A nanobody against a Rhizobium/Agrobacterium thioesterase domain

The target is a thioesterase domain-containing protein from the Rhizobium/Agrobacterium group: MVKKERDDVMETVVGLRDAGVTGRMNNSALLALAEEALARFWQARPTMENEPDFRPTKFECRLYGALKPGDLLRFTVTVDKIGGKSAGFAVAVECNKAHAADIEIVWTAVHPQTAEPVALPEELRDWLYQYLP

The starting binder is a nanobody, numbered sequentially along its chain: QVQLQESGGGLVQAGGSLRLSCAASGSILRIIDMGWYRQAPGKQRELVAAIASSGITEYANSVKGRFTISRDNAANTVYLQMNSLKPEDTAVYYCNVFALTLSGGIRPYWGQGTQVTVSS

This is the structural model for those sequences.
Amino acid sequence: MVKKERDDVMETVVGLRDAGVTGRMNNSALLALAEEALARFWQARPTMENEPDFRPTKFECRLYGALKPGDLLRFTVTVDKIGGKSAGFAVAVECNKAHAADIEIVWTAVHPQTAEPVALPEELRDWLYQYLP
Amino acid sequence: QVQLQESGGGLVQAGGSLRLSCAASGSILRIIDMGWYRQAPGKQRELVAAIASSGITEYANSVKGRFTISRDNAANTVYLQMNSLKPEDTAVYYCNVFALTLSGGIRPYWGQGTQVTVSS
């Protein structure tokens, strides 16, 4: 089984537009970047027919320090947990090679038309297991 | 439901330029990421460039300095300006939009693809 290391990593430099009046990165900007990292991770997987939609049902962020414009951020995505109808993703954030934040995002699988929770398809569960630490 | 309209592909000589466009329409609440992927015959689909709602971009190493991705958030449209084209850029180019719909679901949308052919 081949690990897809580049697909699970996103790097960026904190821009001036990411900072508030304090000169520090806004928490909302950090969370948006984590969602973007997860989206790029998700797009790297093989497409399946009749996939469920996903609804974000939890965000959790633990910060270990302030971030500022010019900082190099590295987002690493892993699968944290796999439920019957949900998947939890961990997004670890490094700033200049030091651990800066941990972000959890939980997606619940839903029917595309009814929005009712549905079981994760077996093929998708198998793919997710590749990224479970 | 979301629809993607791609345009701008075609045949061009090496060193030339093309601009691809992709407009997303439908029941969209929020677009998280937009981008372009390409697939040459016998190869896997690969990322070319992506641009997030935040404006943060990513490029494949093979296109850095030659391709520029941009977006018009008001029109839900992503563009790829392809300069200094090389024969190895020949592929079908697919628009990709990762979006939250009004029903509250997150999912990817893929365009039908547009052929780019670069002759030597």

The site has a helical side and a strand side. The target's helix presents Glu35, Glu36, Ala39, Arg40, Trp42 and Gln43 to the binder's three CDR loops, while CDR3 also runs along the strand from Asp53 to Pro56, near Trp107. All structures here are computed, and every verdict on binding is a prediction from a modeled interface, not a measurement. Each step mutates the best design so far, which I call the template.

We begin with D33S/G104R. In CDR1, Asp33 packs against the target's Arg40 and forms a salt bridge with it; in CDR3, Gly104 grazes the target's Phe54, Arg55 and Pro56. This variant is predicted to bind far less strongly, and the model cannot place it reliably. Either the lost charge pair or the bulky arginine could be responsible.

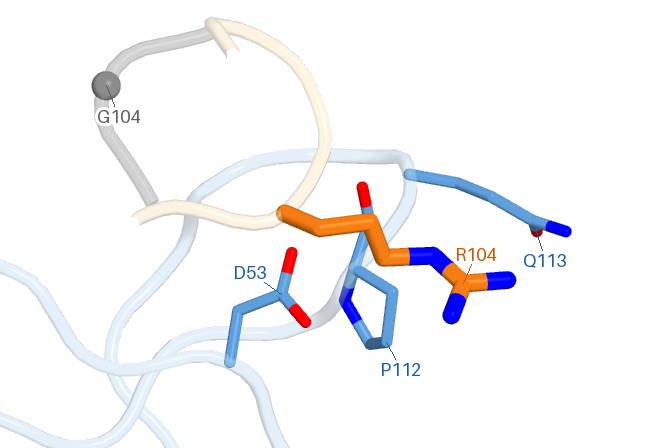
G104R laid onto the template's pose near target Asp53, Pro112 and Gln113, with the old side chain gray, the new one orange and target residues blue. Only one of the repeated predictions is pictured each time, with dashes for its possible hydrogen bonds; the discussion ignores those that don't recur across predictions.

The next step, G104D, changes only that glycine beside the target's strand. Checked computationally, it looks like a severe downgrade, again without a dependable pose. Aspartate might be repelled by the target's Asp53, or the loop may need glycine's small size and backbone freedom.

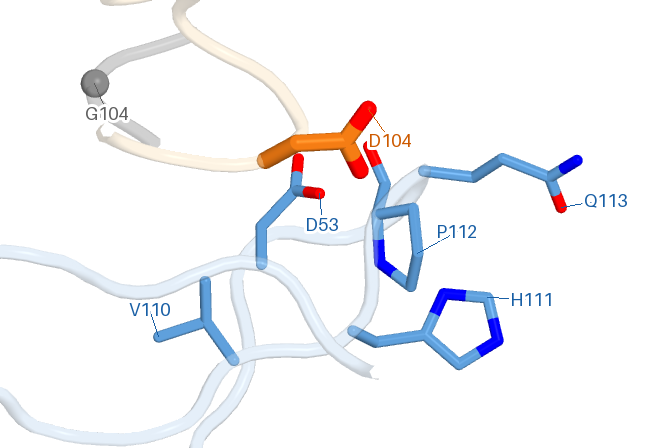
G104D laid onto the template's pose, with target Asp53 and Val110 through Gln113.

S103D alters the neighboring CDR3 serine, which has a backbone hydrogen bond with the target's Arg55. Taken alone, it is expected to bind much less tightly than the template. No trustworthy complex emerges, so I can only suggest that a carboxylate is unwelcome near the target's Asp53.

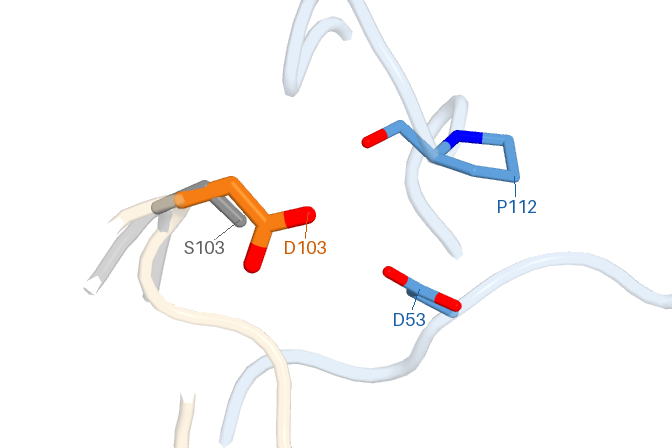
S103D laid onto the template's pose, with target Asp53 and Pro112.

S54D moves to CDR2, where Ser54 hydrogen-bonds to the target's Glu36 through both backbone and side chain. Predicted binding goes down sharply, and the pose becomes uncertain. The likely reason is that a hydroxyl donor gives way to a negative charge facing another negative charge.

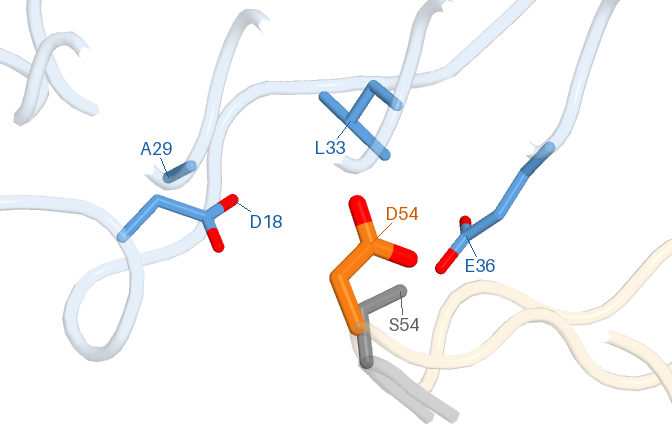
S54D laid onto the template's pose, with target Ala29, Leu33 and Glu36.

In S53T/F98R, the binder's Ser53 is another hydrogen-bond partner of Glu36, and Phe98 in CDR3 rests against the target's Ala39, Trp42, Gln43 and Trp107. Compared with the template, the pair shows a large predicted loss of affinity and no settled pose. Arginine seems ill suited to that mostly nonpolar patch, but threonine's extra methyl could also interfere.

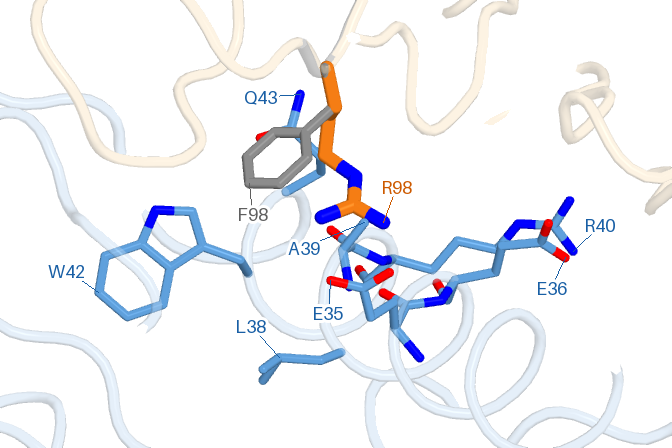
F98R laid onto the template's pose, with target Ala39, Arg40, Trp42 and Gln43.

D33Y replaces the CDR1 aspartate paired with the target's Arg40. The variant is predicted to bind about as strongly, and the template stays. Tyr33 packs on the target's Ala39 and Gln43 and hydrogen-bonds to the latter. These contacts apparently compensate for the salt bridge, so an acid is not essential here.

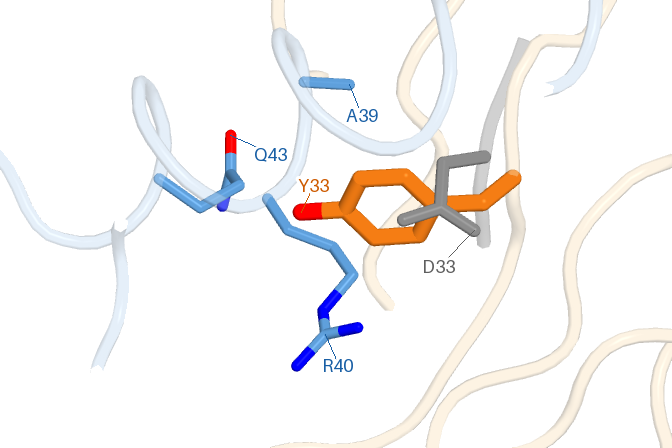
D33Y with target Ala39, Arg40 and Gln43.

A52I enlarges a CDR2 alanine that sits against the target's Glu36. In the model this looks like a major downgrade, with no reliable placement. A branched side chain probably lacks room and may push the neighboring serines away from the glutamate.

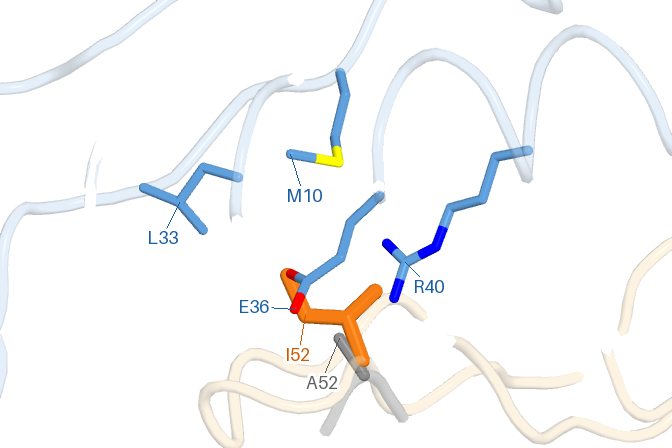
A52I laid onto the template's pose, with target Met10, Leu33, Glu36 and Arg40.

I106V trims a CDR3 residue that pairs backbone to backbone with the target's Phe54 and packs on Pro56. By itself, it is predicted to bind more tightly, and it becomes the template. Val106 keeps both interactions and adds packing on Phe54 and Trp107, while the binder's Ile56 shifts from the target's Leu33 to Met10. The loop seems to settle more snugly against the strand.

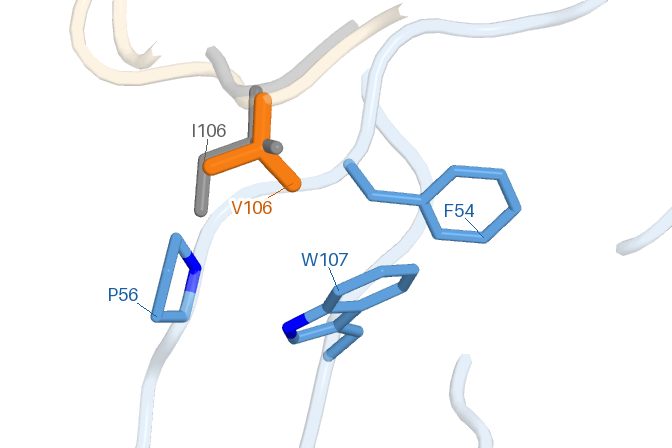
I106V with target Phe54, Pro56 and Trp107.

L100F changes a CDR3 leucine that has no persistent contact with the target. Predicted binding goes up, and this mutation joins Val106 in the template. Phe100 reaches the target's Pro56. Aromatic rings stack well on proline, which plausibly turns an idle position into a useful one.

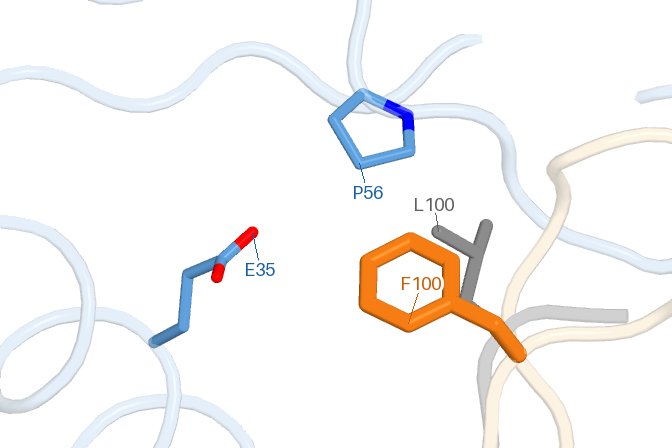
L100F with target Glu35 and Pro56.

G104Q puts a neutral side chain on the glycine that brushes the target's Arg55 and Pro56. Against the template, it shows a steep loss of computed affinity and cannot be placed with confidence. Charge alone therefore cannot explain this position. Limited space or a backbone shape that requires glycine would fit all the substitutions tried.

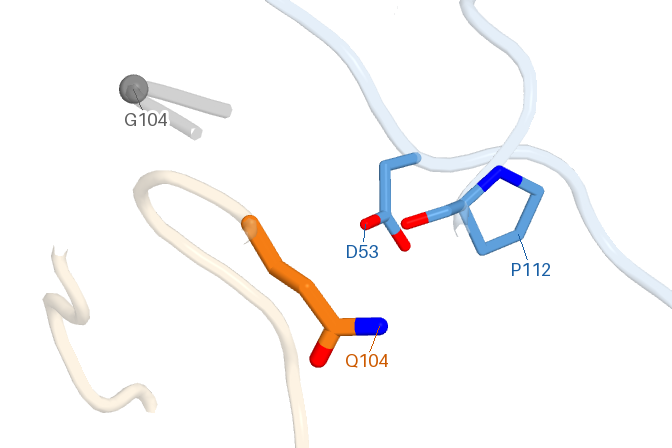
G104Q laid onto the template's pose, with target Asp53 and Pro112.

T101Y/R107T changes two CDR3 residues near the target's Asp53: Thr101 only skims it, whereas Arg107 packs against it and forms a salt bridge. The variant is expected to bind much less strongly, and its pose is unresolved. Losing the arginine is an obvious suspect, though the added tyrosine may also crowd the loop.

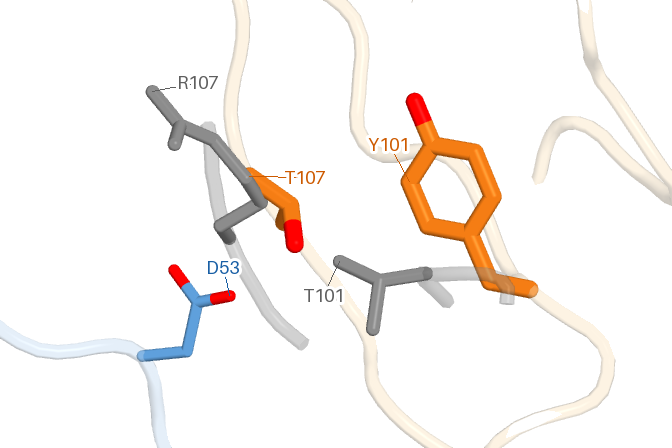
T101Y/R107T laid onto the template's pose, with target Asp53.

N96H/F98Q alters the base of CDR3, where Asn96 hydrogen-bonds to the target's Gln43 and Phe98 covers Ala39, Trp42, Gln43 and Trp107. On computation it looks like a drastic downgrade, with no convincing complex. Glutamine would replace the ring's nonpolar surface poorly, and histidine may miss the hydrogen bond; their effects cannot be separated.

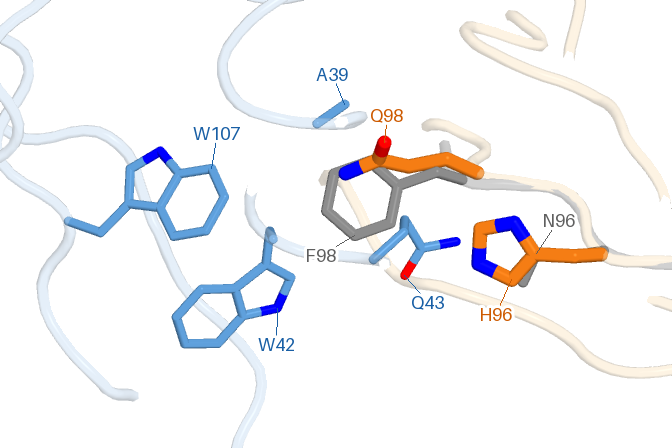
N96H/F98Q laid onto the template's pose, with target Ala39, Trp42, Gln43 and Trp107.

D33N/V106Y revisits Asp33, the partner of the target's Arg40, and Val106, which pairs with the backbone of Phe54 and packs on Phe54 and Trp107. With the two together, the nanobody is predicted to bind more tightly, and both enter the template. Asn33 hydrogen-bonds to Gln43, while Tyr106 retains the backbone pairing and packs on Pro56. The binder's Ile32 now contacts Ala39, Phe100 contacts Arg55, and Gly105 gains a backbone hydrogen bond to Asp53, though Ile56 loses its own to Arg40. The benefit may come from this broader reseating, and neither mutation can claim it alone.

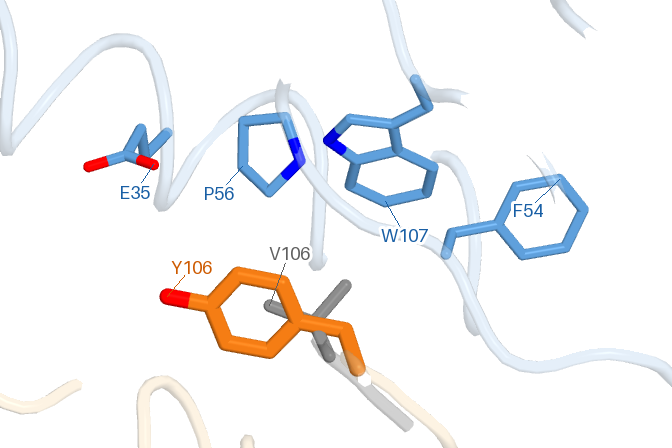
V106Y with target Glu35, Phe54, Pro56 and Trp107.

F98M/G105Y replaces the ring lying on the target's Ala39, Trp42, Gln43 and Trp107, along with the glycine newly bonded to Asp53. Predicted binding falls a long way. Met98 keeps the helix contacts but misses Trp107. Tyr105 packs on Asp53, Phe54, Arg55 and Val110 without the backbone bond. The binder's Tyr106 picks up Glu35 and Trp107, while Phe100 leaves Arg55 and Arg107 stops packing on Asp53. The new contacts apparently cannot make up for a displaced CDR3.

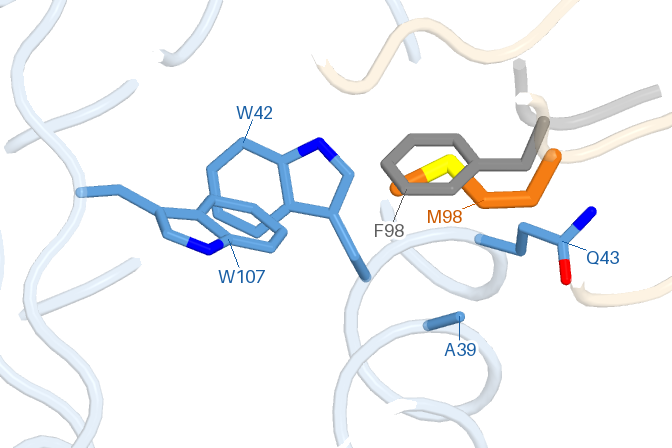
F98M with target Ala39, Trp42, Gln43 and Trp107.

R107K keeps the positive charge on a CDR3 residue that packs against the target's Asp53. Relative to the template, it shows a large drop in modeled affinity. Lys107 hardly reaches Asp53, and both the Gly105 backbone bond and the Phe100 contact with Arg55 disappear, although Tyr106 gains a hydrogen bond to Glu35. Arginine's flat guanidinium group may brace the loop in a way that charge alone does not.

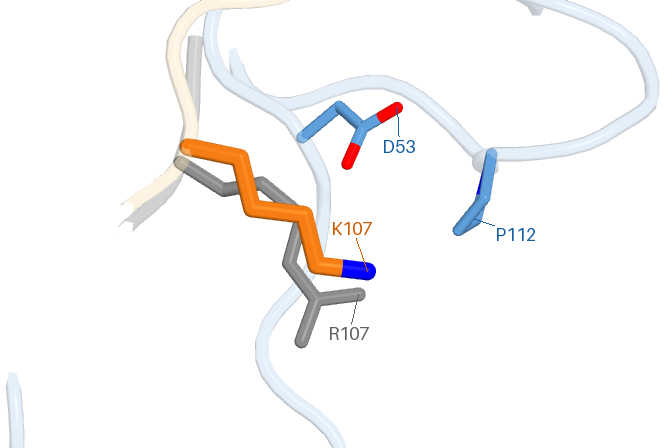
R107K with target Asp53 and Pro112.

G105Y now changes only the glycine whose backbone bonds to the target's Asp53. The variant is predicted to bind less strongly. Tyr105 packs on Asp53, Phe54 and Val110, and the binder's Ile32 and Tyr106 engage Glu35. However, the backbone bond is gone, Phe98 loses Trp107 and Phe100 loses Arg55, suggesting that the ring shifts the loop. The setback is milder than with F98M included, which argues for phenylalanine at position 98.

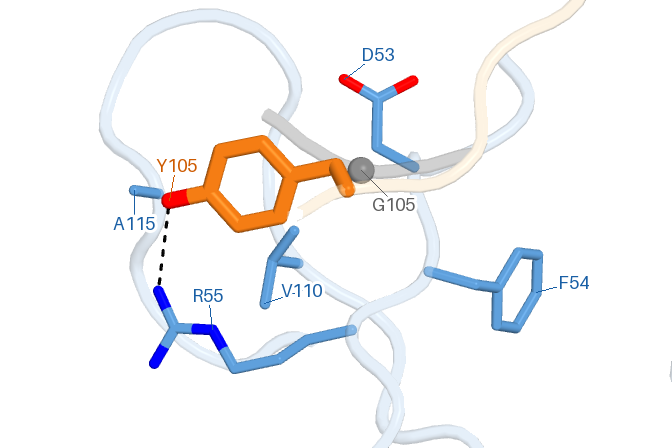
G105Y with target Asp53, Phe54, Arg55 and Val110.

Y106L replaces the tyrosine that pairs with the backbone of the target's Phe54 and rests on Pro56. Computationally it looks like a downgrade. Leu106 keeps the pairing but packs on Trp107 instead. The binder's Ile32 and Glu58 gain packing on Glu35 and Arg40, respectively, yet the Phe100 and Gly105 contacts with Arg55 and Asp53 are lost again. Since valine earlier improved on isoleucine, size alone is no guide; how this side chain seats the loop seems to matter more.

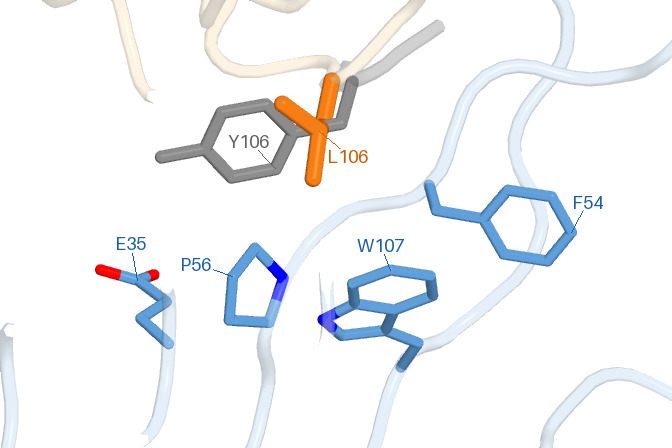
Y106L with target Glu35, Phe54, Pro56 and Trp107.

The best design overall carries D33N/L100F/I106Y. It has a confidently modeled interface and is predicted to bind far better than the starting nanobody: QVQLQESGGGLVQAGGSLRLSCAASGSILRIINMGWYRQAPGKQRELVAAIASSGITEYANSVKGRFTISRDNAANTVYLQMNSLKPEDTAVYYCNVFAFTLSGGYRPYWGQGTQVTVSS

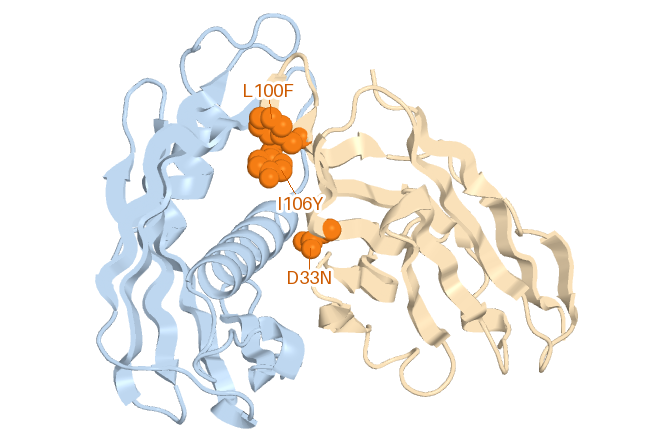
The final complex, with the target pale blue, the binder pale orange and the side chains that differ from the start as orange spheres.

On the target's helix, the predictions favor a small binder residue at 52 and serine donors at 53 and 54 around Glu36, with Arg30 paired to Glu35 and Glu58 to Arg40. The binder's Asn33 and Asn96 hydrogen-bond to Gln43, and Phe98 supplies a ring for the patch formed by Ala39, Trp42 and Trp107. At the edge, the binder's Ile56 packs on Met10 and Thr12, and framework Lys64 pairs with Glu5, though those positions are untested.

Along the target's strand, they favor a CDR3 that keeps its backbone bonds to Asp53 and Phe54. That means glycines at 104 and 105, serine at 103 (now bonded to the backbone of the target's Pro112), phenylalanine at 100 against Arg55, tyrosine at 106 against Pro56 and arginine at 107 against Asp53. They disfavor aspartate at 54, 103 or 104, bulk at 52, 104 or 105, lysine at 107 and, less certainly, loss of the ring at 98. Extra side-chain packing appears to help only when the loop stays seated on the strand.